Minibinder recognition of a STAS domain protein from Chloroflexota

The target is a STAS domain-containing protein from the bacterial phylum Chloroflexota. The sequence used here may represent one domain of a larger protein.

Target sequence: MGIEITIEQLNENVAVMRIKGAIDASNFIEVVDRARETYNNPARNLILDLSEVPSLSTTGQVAIHKIALIYSGVPQEVEANENPDFTHSSNARKHVKLLNPQPDVDKALEKAGLKLFFKVFTDLESAVGSF

Starting binder, 79 residues: SEERKKIAEKLIELEDMAKKVRDAYIEEGGPNSETFKKLKKEFLELAKKSLKEFKKAFSESDLKLLYYYIVKPELKKLQ

A model of the two together, with the target as the first chain:
Amino acid sequence: MGIEITIEQLNENVAVMRIKGAIDASNFIEVVDRARETYNNPARNLILDLSEVPSLSTTGQVAIHKIALIYSGVPQEVEANENPDFTHSSNARKHVKLLNPQPDVDKALEKAGLKLFFKVFTDLESAVGSF
Amino acid sequence: SEERKKIAEKLIELEDMAKKVRDAYIEEGGPNSETFKKLKKEFLELAKKSLKEFKKAFSESDLKLLYYYIVKPELKKLQ
Repeated sequence: MGIEITIEQLNENVAVMRIKGAIDASNFIEVVDRARETYNNPARNLILDLSEVPSLSTTGQVAIHKIALIYSGVPQEVEANENPDFTHSSNARKHVKLLNPQPDVDKALEKAGLKLFFKVFTDLESAVGSF
Repeated sequence: SEERKKIAEKLIELEDMAKKVRDAYIEEGGPNSETFKKLKKEFLELAKKSLKEFKKAFSESDLKLLYYYIVKPELKKLQ
């Protein structure tokens, strides 16, 4: 239990995914699956509302990175390189935004280098307008 | 599903061990800490034992992400 995910289609181009609860190994697959299901169905653009996410484990960081890759719109093929794909960050930044990460989550995102993929907003209207 | 729950339990165990390795590194003398060295060995053995199950559950691209975020940071502390 422990996590709630809701999807709101704000308009035909923008959806908001609201997450309540810690993102960790018990639920990160569900978080990715819900974002994947929302992709182009119909909205192309996603706002991740993290205001009720108190913590983000390392598997939670995997989920966030995977969502960025999904919304970047490029095929996710396995490369020979040992490191994961950070090269699609400009495409991801166009299509995924973060809303209201709490301080601990914000620090985790910064330490992981994940803010390369995401501009962070503190109000919904600004996030919507950025698309 | 029962398969998802088993995978989550293994990942939780691995994440918990990674935290112990990280805490020992920070709090107990860095790379020279015997506690850190011991926990790192245990962590890597757990990761190796779990890999077969993870390969059944995750694509290679997902395994690369899991490795990068869970395992690689603890390996780099000795480089």

The site combines helical surface with loops. The target's helices supply Phe28, Ile29 and Asp33, a stretch from Thr58 to Lys66, and the region around Ala112. Its loops supply Ala25, Ser26, Ser57 and a long segment from Glu77 to Phe86. The binder faces this surface mainly with its first and third helices.

All structures and binding effects described here are predicted by computation, not measured in a laboratory. Each trial introduces mutations into the binder and compares the result with the parent, the best design up to that point.

Trial 1. The combination p.Tyr69Val/p.Ile70Leu is expected to hurt binding severely. In the parent, binder Tyr69 lies against target Gln61, Val62 and His65 and hydrogen-bonds to the histidine, while its neighbour in helix 3, Ile70, only grazes target Thr58 and Thr59. The variant cannot be placed reliably on the target. Valine has neither the reach nor the hydroxyl of tyrosine, which makes it the likelier cause, although the two mutations are not tested separately.

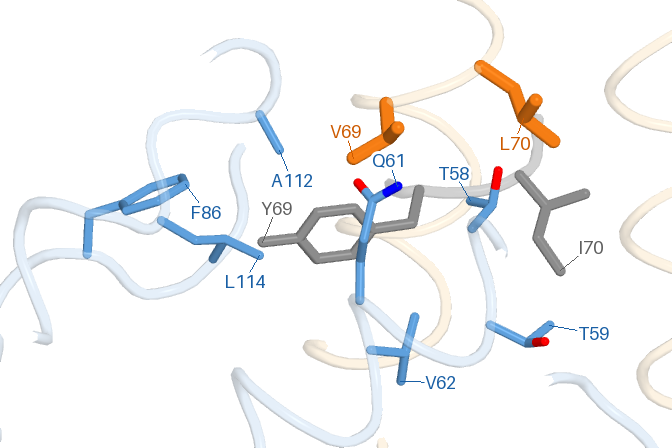
Binder mutations p.Tyr69Val/p.Ile70Leu near target Thr58, Thr59, Gln61 and Val62, with old side chains in gray, new ones in orange and target residues in blue. Throughout, dashed lines are the polar contacts of just the one model drawn; only those that persist from model to model count as bonds in the text.

Trial 2. With p.Phe58Trp/p.Glu60Met, the design comes out far behind in the prediction. Binder Phe58, in the loop before helix 3, rests on target Phe28 and Ile29, whereas tryptophan merely brushes Ile29. At binder position 60, contact with target Val78 gives way to a faint touch on Glu79. Some contacts form elsewhere, but binder Glu15 loses its hydrogen bonds to target Ser57 and Thr58. The larger ring may fit poorly and shift helix 1.

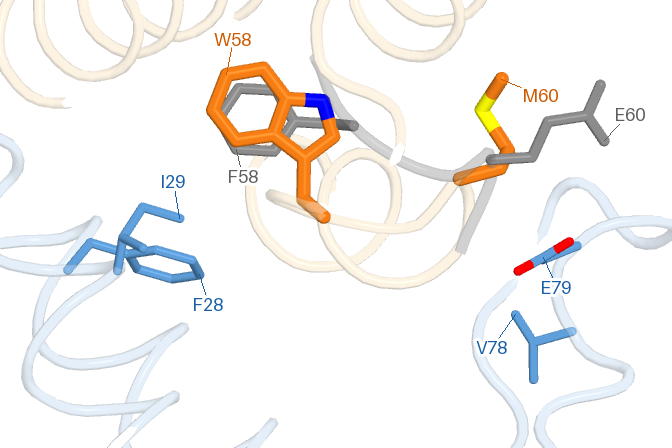
Binder mutations p.Phe58Trp/p.Glu60Met with target Phe28, Ile29, Val78 and Glu79.

Trial 3. The p.Lys64Gln/p.Tyr69Val variant is a much poorer predicted binder. From helix 3, the parent's Lys64 hydrogen-bonds to the backbone of target Glu79 and Asn81 and runs alongside Glu82, Asn83 and Pro84. An ammonium group on a long chain suits the carbonyls of this acidic loop, and glutamine is shorter and neutral. Binder Tyr69 is removed as well, so either loss could explain why no dependable complex emerges.

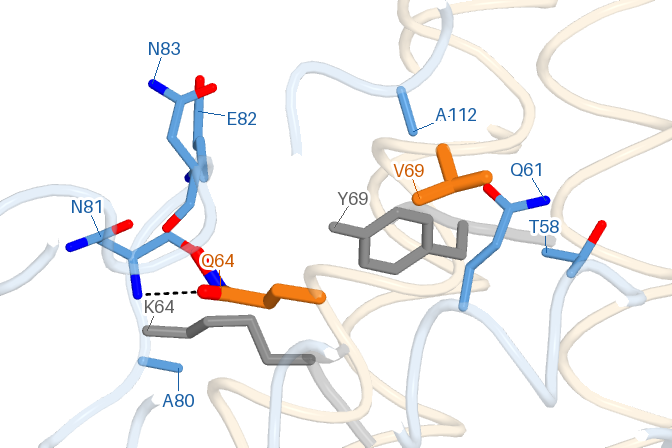
Binder mutations p.Lys64Gln/p.Tyr69Val with target Thr58, Gln61, Asn81, Glu82 and Asn83.

Trial 4. A design carrying p.Phe58Arg/p.Lys64Leu is expected to be a far weaker binder. Its position on the target is uncertain, but both mutations reverse the local chemistry. Arginine brings a charge to the position that faces nonpolar target Phe28 and Ile29, while leucine offers no hydrogen-bond donor in its side chain for the backbone of target Glu79 and Asn81.

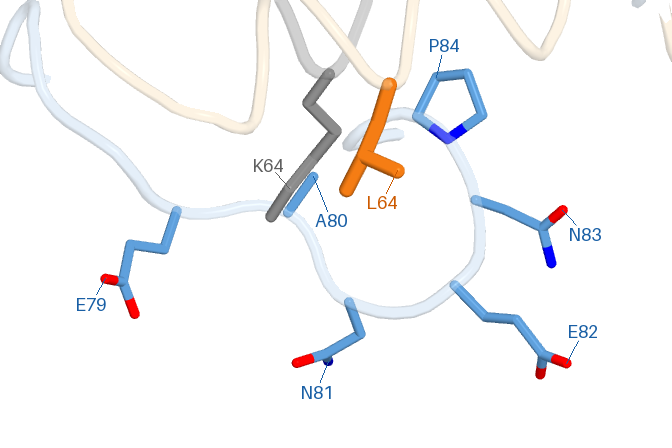
Binder mutation p.Lys64Leu beside the target loop from Glu79 to Pro84.

Trial 5. Introducing p.Arg4Gln/p.Leu65Tyr is expected to hurt considerably. Binder Arg4, early in helix 1, lies over target Ile29 and forms a salt bridge with Asp33, which neutral glutamine cannot reproduce. Binder Leu65 nestles among target Val62, His65, Lys66 and Pro84, where tyrosine may be too bulky. With no trustworthy model of the variant bound, both explanations remain inferences.

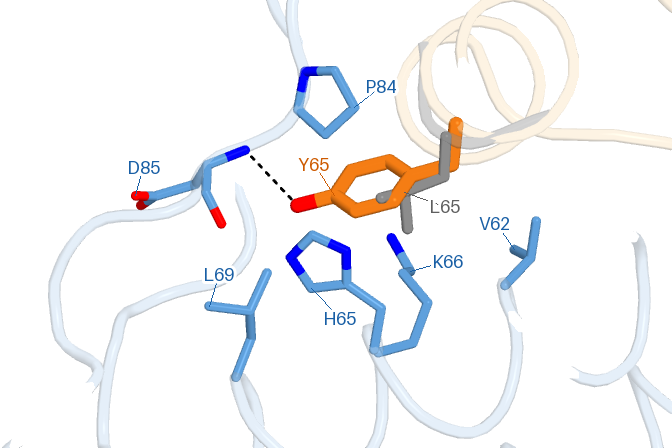
Binder mutation p.Leu65Tyr among target Val62, His65, Lys66 and Pro84.

Trial 6. The pair p.Glu15Arg/p.Tyr69Phe falls well behind the parent in the prediction. Binder Glu15, in helix 1, hydrogen-bonds to target Ser57, Thr58 and Thr59, including the backbone of both threonines. Hydroxyls and backbone amides at the start of a helix make a classic site for a carboxylate, and arginine has the opposite charge. Phenylalanine also lacks the hydroxyl that links binder Tyr69 to target His65. The variant finds no convincing binding mode.

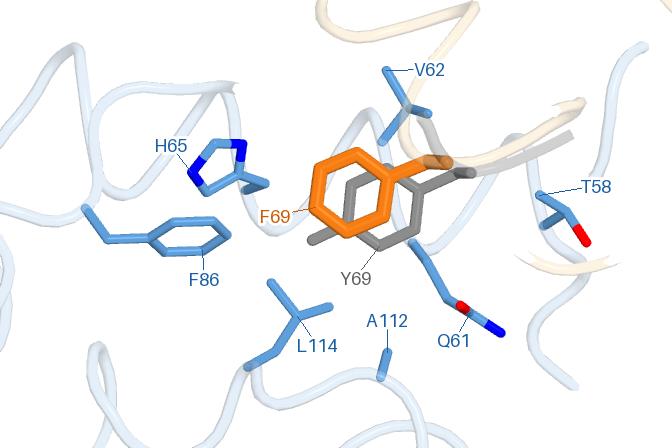
Binder mutation p.Tyr69Phe with target Gln61, Val62, His65, Phe86 and Leu114.

Trial 7. Combining p.Leu11Tyr/p.Leu65Val gives a much poorer predicted binder. Binder Leu11 meets target Phe28 from helix 1, and tyrosine may crowd that contact. At binder position 65, valine may fall short of the target's Val62, His65, Lys66 and Pro84, and its branching suits a helix less well. The bound arrangement is unresolved. Both a larger and a smaller residue have now fared badly at position 65, each alongside another mutation.

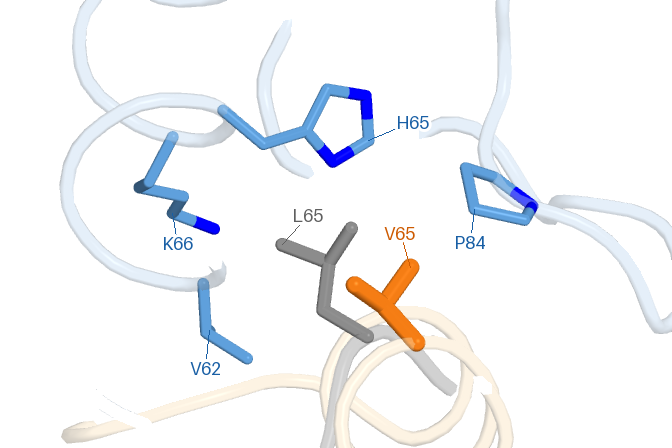
Binder mutation p.Leu65Val with target Val62, His65, Lys66 and Pro84.

Trial 8. For p.Arg4Met/p.Ile70Tyr, the expectation is a far weaker binder. Methionine could mimic the aliphatic part of binder Arg4 against target Ile29, but it cannot pair with Asp33. Tyrosine adds a large ring where binder Ile70 already skims target Thr58 and Thr59, close to the site used by binder Glu15. Lost charge or crowding could each account for the absence of a credible complex.

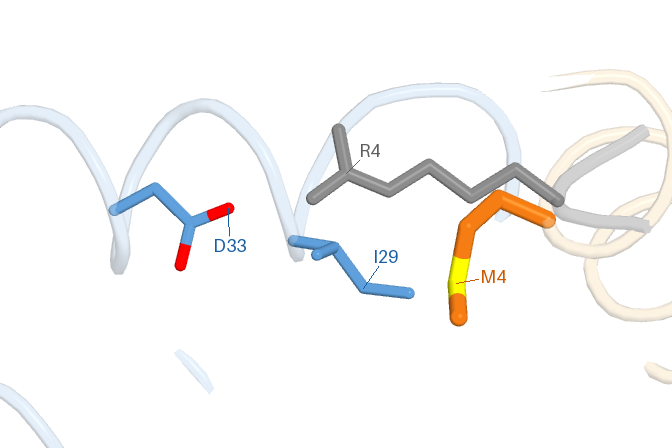
Binder mutation p.Arg4Met opposite target Ile29 and Asp33.

Trial 9. The p.Lys64Leu/p.Tyr69Phe variant comes out behind in the prediction. Binder Leu64 touches only Asn81 of the target loop and makes none of the lysine's hydrogen bonds. Binder Phe69 spreads across target Thr58, Gln61, Val62, Phe86, Ala112 and Leu114 but loses His65, and binder Glu15 parts from target Ser57 and Thr58. Broader nonpolar contact apparently does not repay the lost polar bonds. The setback is milder than in trials 4 and 6, suggesting that the binder's Arg58 and Arg15 do harm of their own there.

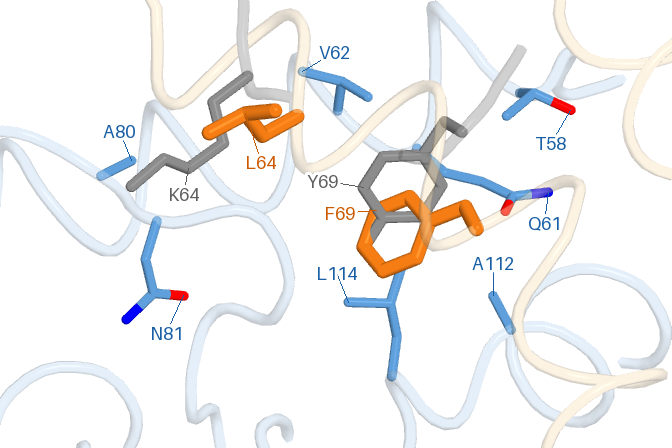
Binder mutations p.Tyr69Phe/p.Lys64Leu with target Thr58, Gln61, Val62, Asn81, Ala112 and Leu114.

Trial 10. The combination p.Pro73Leu/p.Lys77Leu is expected to help. Neither original residue, both late in helix 3, has a lasting contact with the target. Binder Leu73 now settles against target Ala112 and Leu77 lightly touches Lys111, although binder Glu15 and Lys64 lose some packing against target Thr59 and Pro84, respectively. The gain may reflect the new nonpolar contact, a more regular helix without its internal proline, or both. This variant becomes the parent.

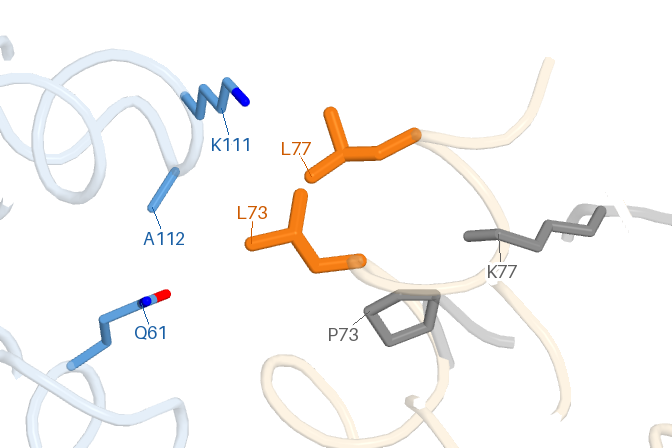
Binder mutations p.Pro73Leu/p.Lys77Leu with target Gln61, Lys111 and Ala112.

Trial 11. With p.Ala8Leu/p.Leu66Val, the design is expected to be a much weaker binder. Binder Ala8 sits just within reach of target Ala25 and Ser26, and there may be little advantage in a larger residue there. Binder Leu66 spans target Phe28 and Val62, so the shorter valine could leave a gap between these hydrophobic partners. No reliable placement is obtained to distinguish the possibilities.

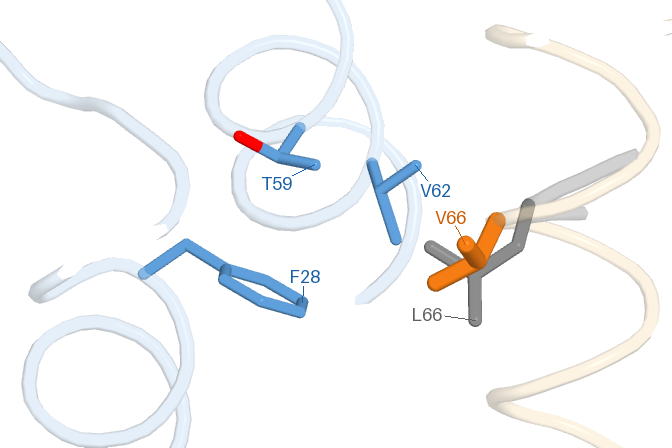
Binder mutation p.Leu66Val with target Phe28, Thr59 and Val62.

Trial 12. The pair p.Ile12Leu/p.Tyr69Phe yields a far poorer predicted binder. Both mutations look conservative, yet the complex becomes poorly defined. Binder Ile12 has only marginal contact with target Ala25, whereas Tyr69 now reaches target Leu114 in addition to Gln61, Val62 and His65. Every variant lacking this tyrosine has fallen behind, which points to its hydrogen bond with target His65, though no trial isolates it.

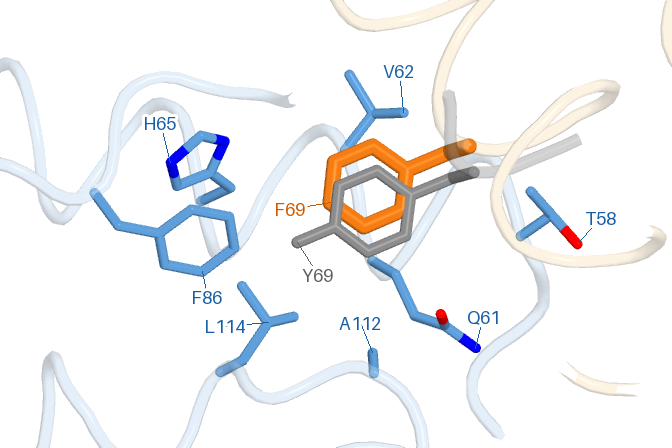
Binder mutation p.Tyr69Phe with target Gln61, Val62, His65, Ala112 and Leu114.

Trial 13. Making p.Phe58Asp/p.Asp62Glu is expected to hurt greatly. Aspartate replaces the binder's aromatic contact with target Phe28 and Ile29 by a small, charged group. Binder Asp62 forms a salt bridge with target Lys66, and glutamate keeps the charge while changing the reach. The variant has no well-supported bound structure, but the loss of phenylalanine is the more drastic change and fits the pattern of trials 2 and 4.

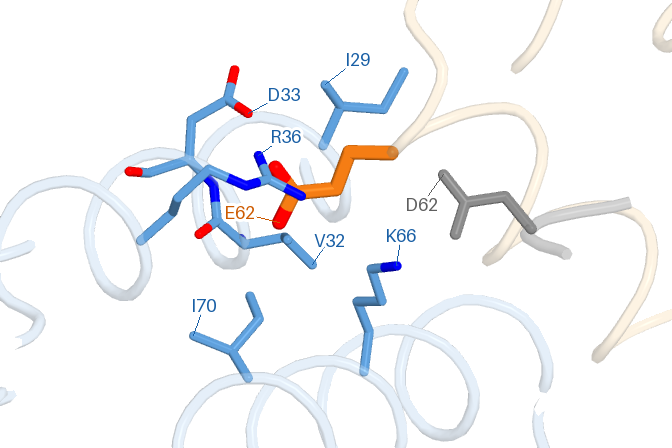
Binder mutation p.Asp62Glu, with the variant laid onto the parent's pose, shown with target Ile29, Asp33, Arg36 and Lys66.

Trial 14. The p.Glu60Pro/p.Glu74Gln variant comes out ahead in the prediction. Binder position 60 has no persistent target contact before or after, but it lies at the start of helix 3, where proline is often well accommodated. Binder Gln74 rests against target Thr58, which the glutamate only grazed. Elsewhere, binder Lys64 gains a salt bridge with target Glu79 and regains Pro84, and binder Lys72 hydrogen-bonds to the backbone of target Glu82. Shedding negative charge may ease the approach to this acidic loop. Both mutations pass into the new parent.

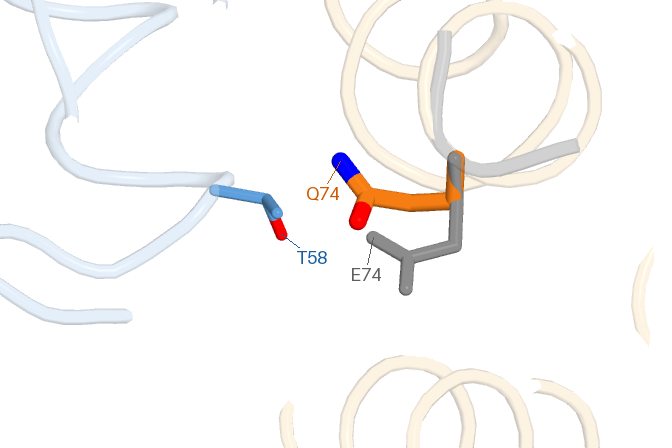
Binder mutation p.Glu74Gln beside target Thr58.

Trial 15. A design with p.Tyr68Met/p.Gln74Leu is a much poorer predicted binder. Binder Tyr68 lies against target Pro84 and Phe86, rings that pair well with a flat aromatic face, which methionine lacks. Leucine at binder position 74 removes a polar amide next to target Thr58. Either may contribute, as the variant cannot be positioned with any certainty.

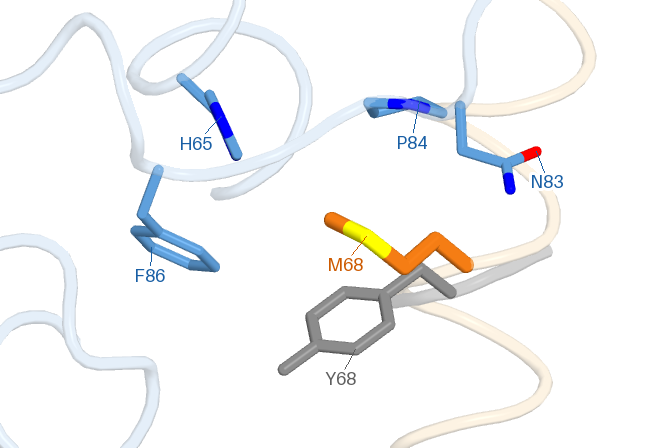
Binder mutation p.Tyr68Met with target His65, Asn83, Pro84 and Phe86.

Trial 16. The p.Arg4Lys/p.Glu15Asp variant is expected to be a weaker binder. Both charges are conserved, but binder Lys4 holds neither target Ile29 nor Asp33, and binder Asp15 bonds only to Thr58 of the target's serine and threonine cluster. Binder Ile12 also loses target Ala25, and binder Lys64 loses its salt bridge with target Glu79. Side-chain length and shape appear to matter along with charge.

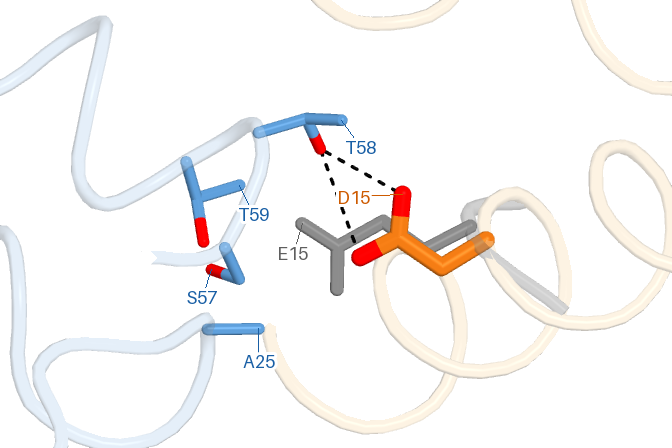
Binder mutation p.Glu15Asp with target Ala25, Ser57, Thr58 and Thr59.

Trial 17. Together, p.Ser61Met/p.Leu73Phe leave the design far behind in the prediction. Binder Ser61 faintly touches target Lys66 and Glu77, and methionine makes similarly slight contact with target Gln76, Glu77 and Val78. Binder Phe73 keeps target Ala112 and adds Lys111, while binder Lys64 loses its salt bridge with target Glu79. These modest changes do not explain so large a decline.

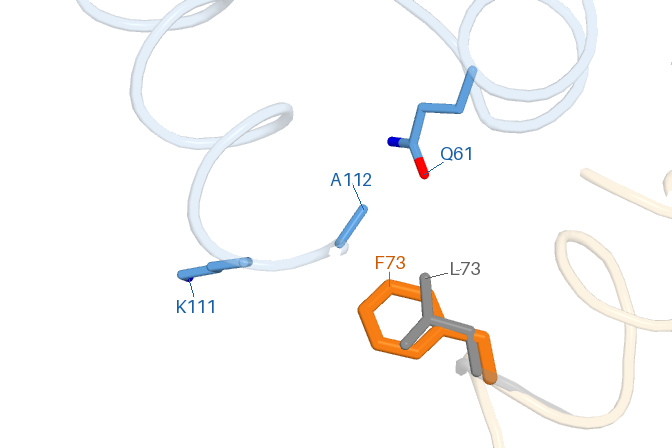
Binder mutation p.Leu73Phe with target Gln61, Lys111 and Ala112.

Trial 18. The combination p.Ala8Trp/p.Leu73Val is expected to hurt. Binder Trp8 makes fuller contact with target Ala25 and Ser26 than alanine does, and binder Val73 retains target Ala112. Binder Tyr69 and Leu77 even gain packing against target Ala112 and Lys111, respectively. However, binder Arg4 loses target Ile29 and Asp33, and binder Ile12 loses target Ala25. The bulky indole may prop the start of helix 1 away from the surface.

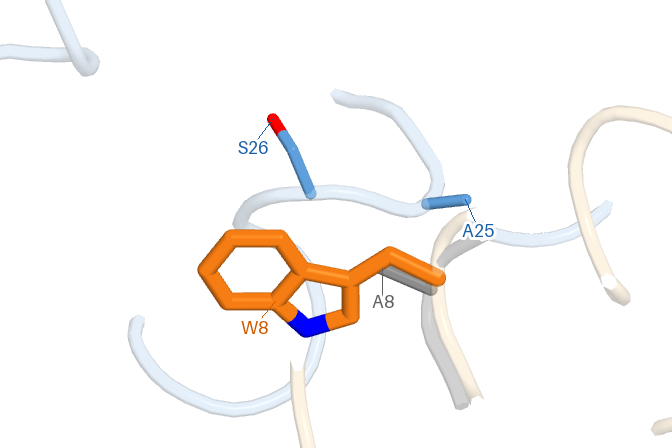
Binder mutation p.Ala8Trp against target Ala25 and Ser26.

The best design overall is that of trial 14, which carries p.Glu60Pro/p.Pro73Leu/p.Glu74Gln/p.Lys77Leu. It is a far better predicted binder than the starting design, and its interface is modelled with confidence.

Final binder: SEERKKIAEKLIELEDMAKKVRDAYIEEGGPNSETFKKLKKEFLELAKKSLKEFKKAFSPSDLKLLYYYIVKLQLKLLQ

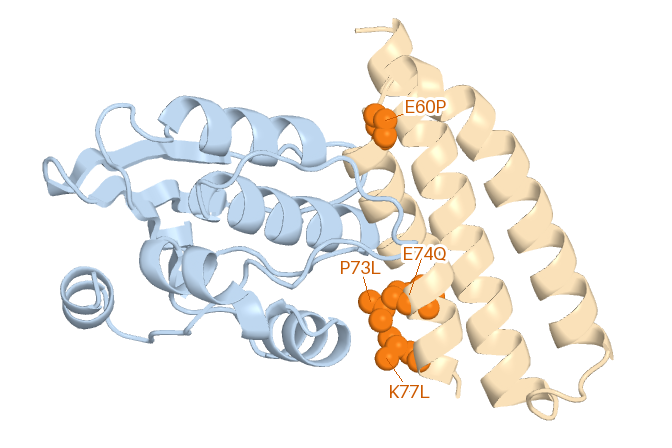
The whole final complex, with the target in pale blue, the binder in pale orange and the side chains that differ from the start as orange spheres.

Because mutations are tested in pairs, the preferences of individual positions are inferred. The predictions favor a nonpolar core in which binder Leu11, Phe58 and Leu66 surround target Phe28, and binder Leu65 fits among target Val62, His65, Lys66 and Pro84. They favor tyrosine at binder position 68, against target Pro84 and Phe86, and at 69, where it can hydrogen-bond to target His65.

Around this core, the favored polar residues have both the charge and the reach to meet their partners. Binder Arg4 pairs with target Asp33, and binder Glu15 with target Ser57, Thr58 and Thr59. Binder Asp62 meets target Lys66, while the binder's Lys64 and Lys72 hold the target loop from Glu79 to Asn83.

The predicted gains lie toward the ends of binder helix 3, with proline at 60, leucine at 73 facing target Ala112, glutamine at 74 beside target Thr58, and leucine at 77. The predictions argue against resizing the core side chains, placing charge at binder position 58, adding bulk at position 8, or giving up the established hydrogen bonds and salt bridges for extra nonpolar contact.